User: Which surface of the SRPBCC family protein from Schumannella does this minibinder cover?
The target, possibly a single domain, is: MKVRLKFELPCTPDEAWDLVRSPGALTAVSRPWLSFDPVEAASLPDRWDAQAYPVEVHALFGLGRVGEQTIDVSFREAGAARIFTDAGGPTAGALTLVKRWRHQMAVAPGRDGGTLFRDQLSFSAGWATLLVWPALWVFWQWRGRGIRRLAARIVRER
The starting binder is: QLSEEQLKFIISKYIQFMADVQAYQDSQPDDIAAEYESGDVGDDENPEPKVVLRYFRKFLREVLQ

Expert: It covers a sheet bearing the target's K2, R4, K6 and R118, and a neighbouring hydrophobic helix with L130, W133 and W137. Every structure and binding effect here is computed, not measured.

User: Do I to Q at binder position 32 and Y to I at 36 strengthen or weaken the predicted complex?

Expert: They do neither. In the binder's second helix, I32 lies against target I83, A106 and R118, which glutamine largely leaves, and position 36 loses target A106 and A108. New salt bridges from binder D40 may compensate.

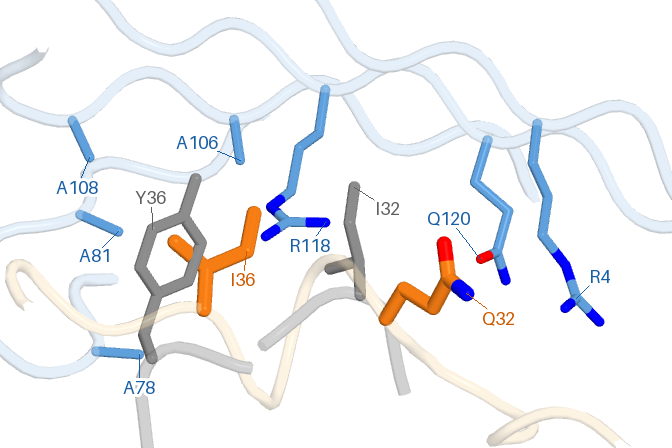
I to Q at 32 and Y to I at 36 near target A81, A106 and R118, with old side chains gray, new ones orange and target residues blue. These views use one predicted model apiece and draw its polar contacts as dashes; the text goes by what most predictions agree on, which may be fewer bonds.

User: Summarise the consequence of I to P at position 15 with L to I at 53.

Expert: Reduced predicted binding. Position 15 loses its faint contact with target L130, and 53 eases away from target W137. Proline lacks the backbone NH a helix needs and may disturb the first helix, though neither substitution is isolated.

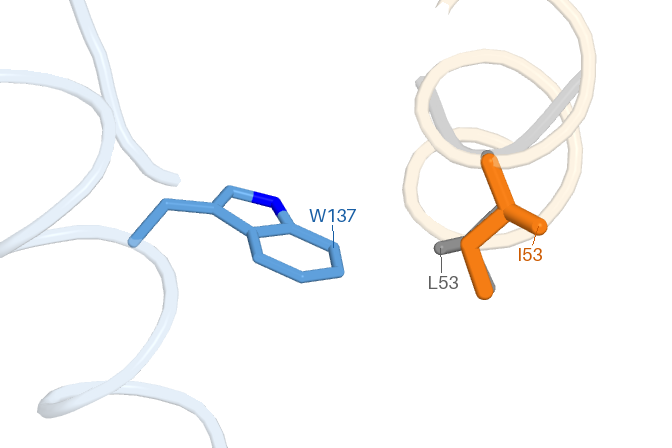
L to I at 53, with target W137.

User: Tighter or looser after I to K at position 32 alone?

Expert: Neither, really, in the prediction. Lysine keeps no lasting contact, but binder Y36 reaches target I83 and binder E37 meets target A78, so rearrangement may cover the loss.

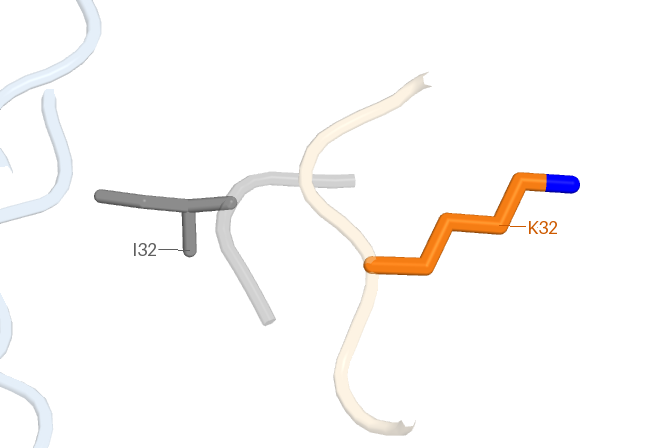
I to K at 32, with the old binder overlaid on the new pose and no target residue close enough to draw.

User: Do F to M at position 17 and E to D at 35 strengthen or weaken the complex?

Expert: Neither, as modelled. Methionine gives up the ring's contact with target W133, while the shorter acid still pairs with target K6 and R118. That ring contact appears dispensable.

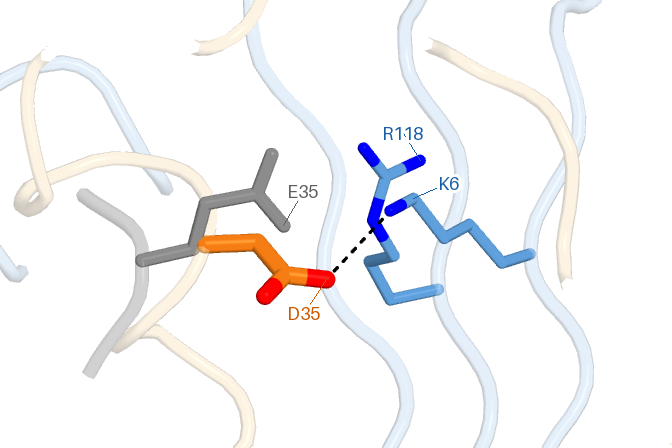
E to D at 35, with target K6 and R118.

User: What is the consequence of E to Q at position 48?

Expert: Unaltered predicted binding. This third-helix residue trades a salt bridge with target R4 for a hydrogen bond to its backbone, apparently an even exchange.

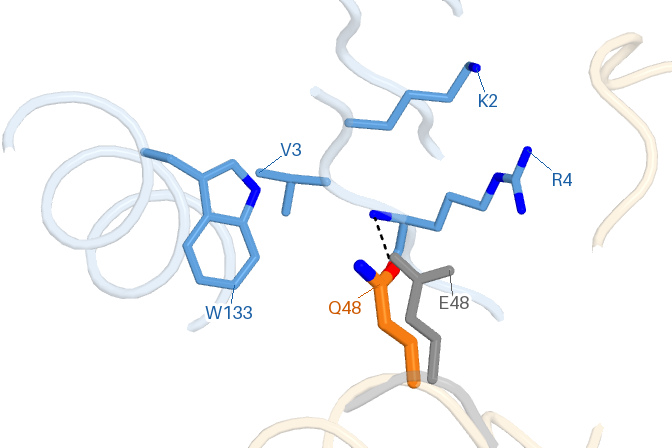
E to Q at 48, with target K2, V3, R4 and W133.

User: Tighter or looser with V to I at position 21?

Expert: Neither is predicted. Both side chains rest against target M1 and W133, so the extra carbon seems to fit without adding much.

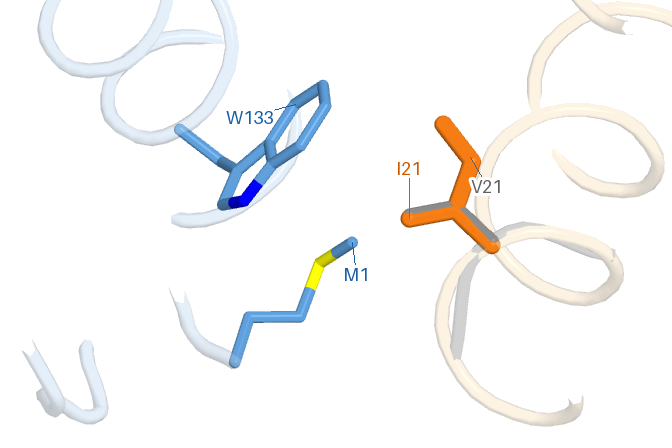
V to I at 21, with target M1 and W133.

User: Do Q to V at position 25 and E to D at 45 strengthen or weaken binding?

Expert: The prediction hardly moves. Glutamine's side chain hydrogen-bonds to the backbone of target K2; valine cannot, but bonds to K2 through its own backbone. Either acid at loop position 45 only grazes target K6.

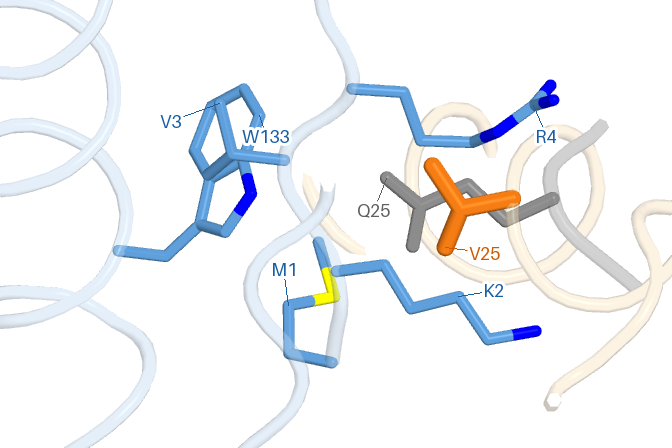
Q to V at 25, with target M1, K2 and R4.

User: Summarise the mutant with G to Y at position 42 and L to Y at 53.

Expert: Unaltered binding is expected. Where the loop glycine had no stable contact, tyrosine hydrogen-bonds to target E8 and leans on R111, but position 53 loses target W137. Gain and loss may cancel.

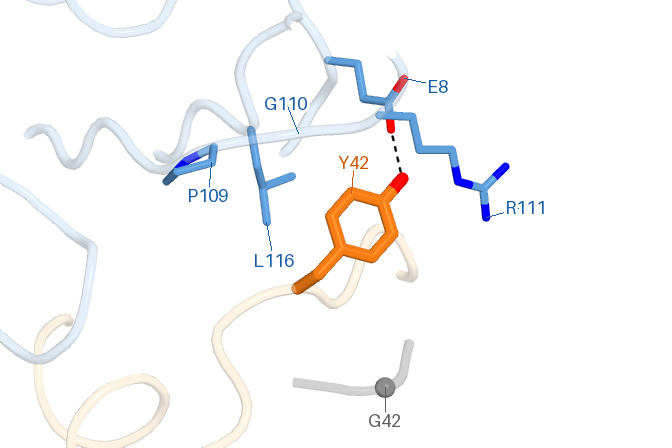
G to Y at 42 near target E8 and R111, with the old binder overlaid on the new pose.

User: Tighter or looser after Q to S at position 25?

Expert: Tighter, by prediction, and this mutant becomes the parent sequence. Like glutamine, serine hydrogen-bonds to the backbone of target K2, and it adds a bond from its own backbone. Binder Q28 also gains bonds to target K2 and R4. A small polar side chain plausibly lets this end of the first helix settle against the strand.

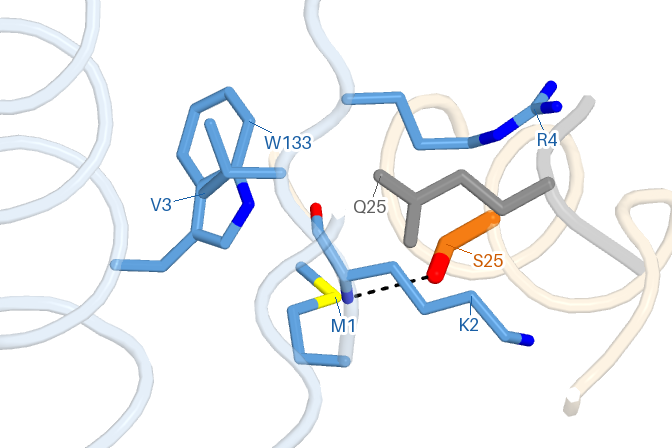
Q to S at 25, with target M1, K2 and R4.

User: Does I to E at position 32 strengthen or weaken that complex?

Expert: It is predicted to weaken it. Glutamate forms a salt bridge with target R102 but abandons I83, A106 and R118, and binder S25 and Q28 lose their bonds to target K2. Since lysine was tolerated in the earlier parent sequence, lost hydrophobic contact may not be the whole reason.

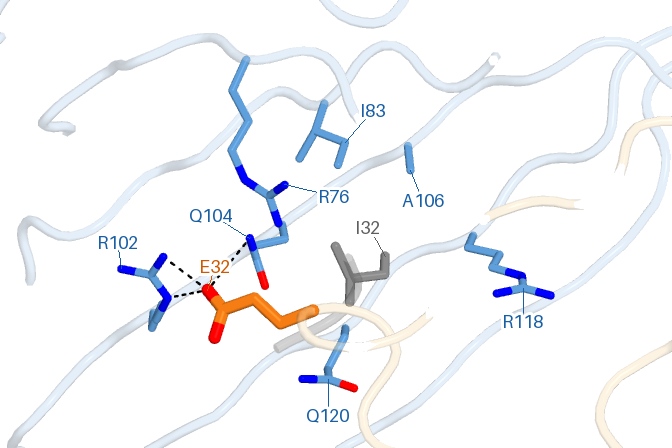
I to E at 32, with target R76, I83, R102 and Q104.

User: What follows from Q to E at position 22?

Expert: Unaltered computed binding. Both residues lie against target M1, and the added charge finds no partner.

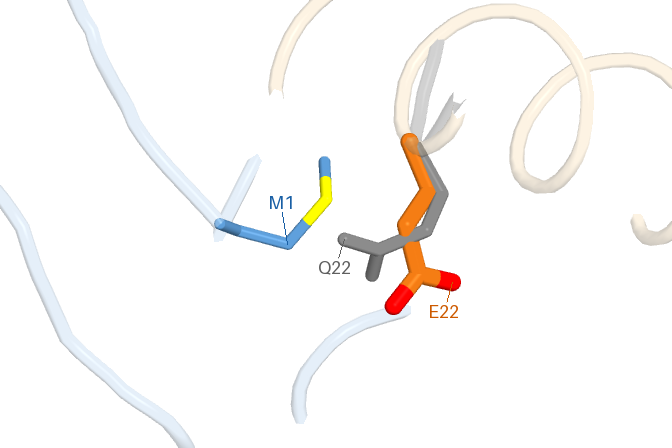
Q to E at 22, with target M1.

User: Tighter or looser with M to V at position 18 and I to S at 32?

Expert: Far looser, in the prediction. Methionine spreads across target T129, L130 and W133, whereas valine only skims that helix, and serine leaves the sheet altogether. Shrinking both hydrophobic side chains probably loosens both patches, though their shares cannot be separated.

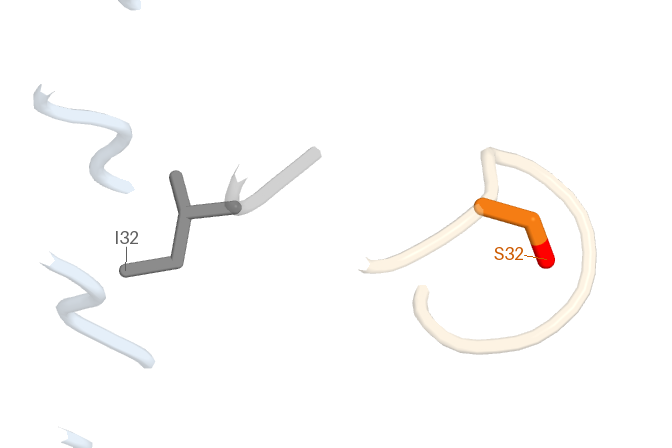
I to S at 32, with the old binder overlaid on the new pose and no target residue close enough to draw.

User: Do M to Q at position 18 and D to N at 43 strengthen or weaken the complex?

Expert: They weaken it, as modelled. Glutamine keeps target L130 but loses T129 and W133, while loop position 43 stays peripheral. A polar amide probably suits this greasy patch poorly, although it is not tested alone.

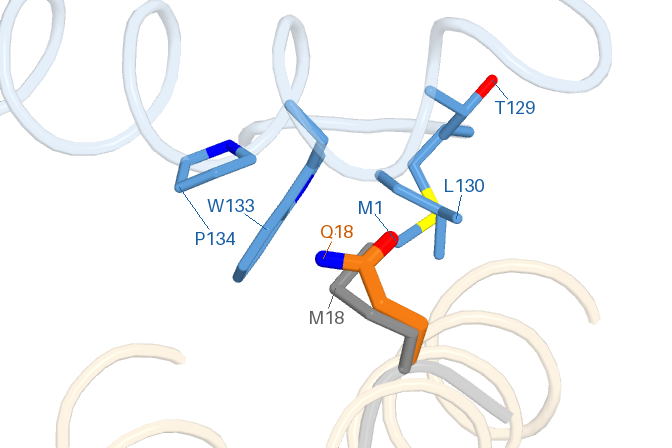
M to Q at 18, with target T129, L130 and W133.

User: Summarise the effect of Y to M at position 14 with Q to M at 28.

Expert: Reduced predicted binding. The methionines still touch target L130 and R4 respectively, but tyrosine's hydrogen bond to the L130 backbone disappears, as do glutamine's bonds to target K2 and R4. Either loss could be responsible.

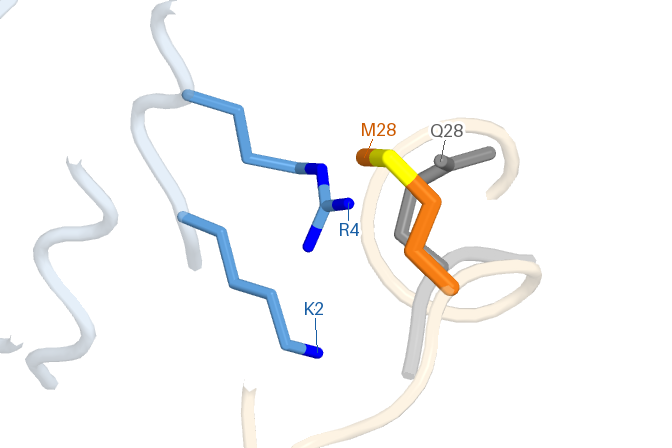
Q to M at 28, with target K2 and R4.

User: Tighter or looser after D to S at position 26?

Expert: Neither, by computation. Both residues merely brush target K2, so this charge seems to contribute little.

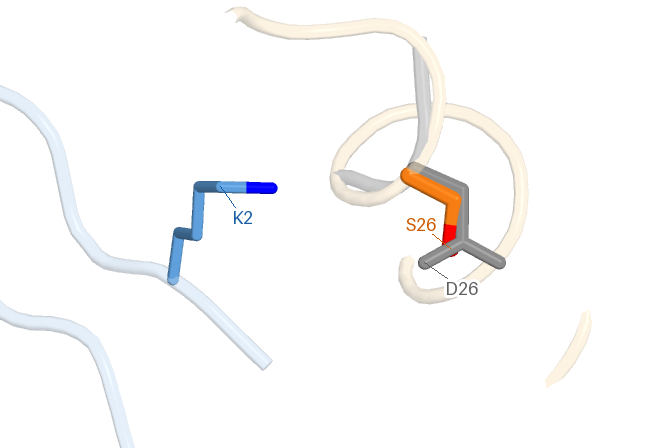
D to S at 26, with target K2.

User: Do E to Q at position 48 and P to R at 49 strengthen or weaken binding?

Expert: They are predicted to strengthen it, and both enter the parent sequence. Glutamine keeps glutamate's hydrogen bonds to target W137 and the R4 backbone, adding one to the K2 backbone. Arginine lies against W137, which proline only grazed, and long cationic side chains often suit aromatic rings. Glutamine alone made no difference in an earlier parent sequence, so arginine or the combination may matter, but arginine is never isolated.

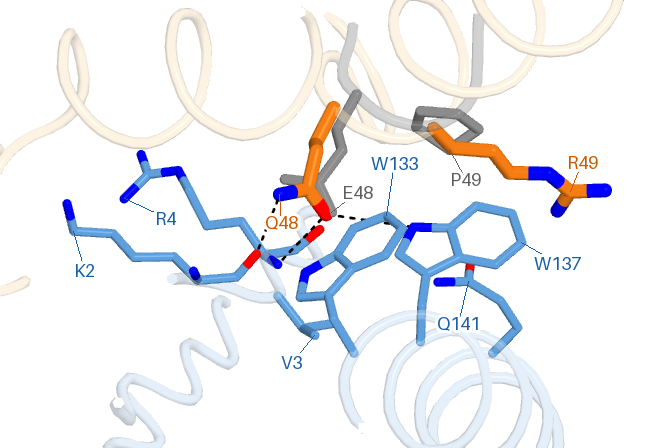
E to Q at 48 and P to R at 49, with target K2, R4 and W137.

User: What is the consequence of Y to E at position 14 with I to D at 32?

Expert: Reduced binding is predicted. Glutamate touches target L130 without tyrosine's hydrogen bond, and aspartate leaves target I83, A106 and R118. Binder S25 and Q28 again lose their bonds to target K2, echoing the other acid at 32, though position 14 may share the cost.

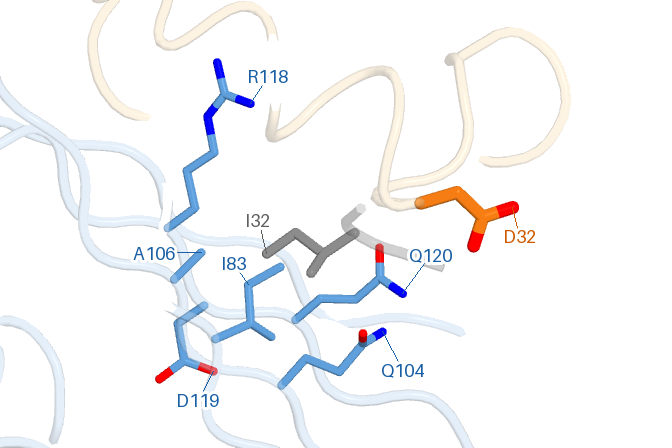
I to D at 32, with target I83, Q104, A106 and R118.

User: Tighter or looser after Q to D at position 48?

Expert: Neither, really, as modelled. Aspartate exchanges glutamine's hydrogen bonds for salt bridges with target R4 and R118, which seem to serve about as well.

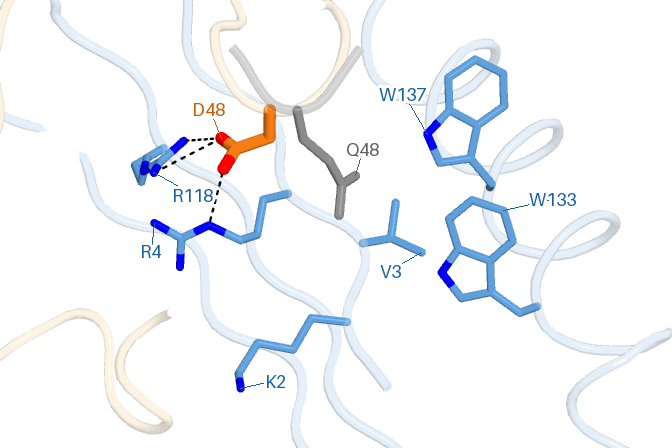
Q to D at 48, with target R4, R118 and W137.

User: Do S to E at position 25 and E to T at 45 strengthen or weaken the complex?

Expert: Neither, in the prediction. Glutamate replaces serine's bonds to target K2 with a salt bridge to R4, while threonine gives up position 45's salt bridge to target R148. The changes may offset each other, and the parent sequence stays.

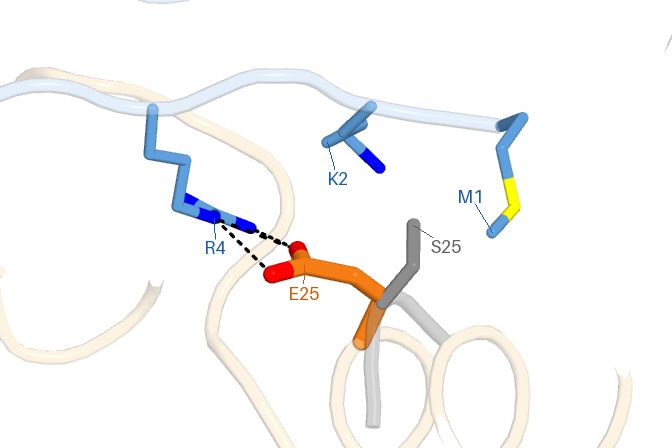
S to E at 25, with target M1, K2 and R4.

User: Which design comes out best overall?

Expert: The one carrying Q to S at position 25, E to Q at 48 and P to R at 49. Its predicted binding is far better than the start's, with a confidently modelled interface.
Its sequence is: QLSEEQLKFIISKYIQFMADVQAYSDSQPDDIAAEYESGDVGDDENPQRKVVLRYFRKFLREVLQ

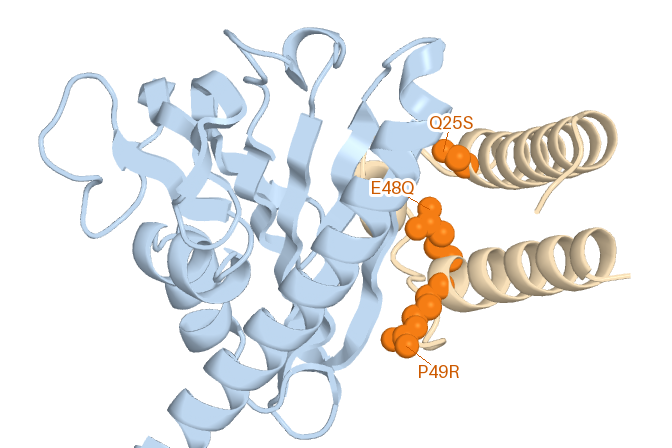
The final complex, with the target pale blue, the binder pale orange and the side chains that differ from the start as orange spheres.

User: What does this target want from a binder?

Expert: Along the target helix, the predictions favor hydrophobic cover: binder M18 across L130 and W133, binder V21 or isoleucine beside it, and binder Y14 bonding to the L130 backbone. Binder R49 and V52 cover target W137.

At the target's first strand, they favor hydrogen bonding from a small serine at binder position 25, glutamine at 28, and glutamine at 48, where aspartate does about as well. On the sheet, binder I32 and Y36 supply nonpolar contact, though some replacements are tolerated, while binder D30, D31, E35, D43 and E45 meet the target's basic side chains.

The predictions disfavor an acid at 32, despite the arginines nearby. With less certainty, because these come from paired substitutions, they also argue against proline at 15, a shorter or polar residue at 18, and removing the hydrogen-bonding side chains at 14 and 28.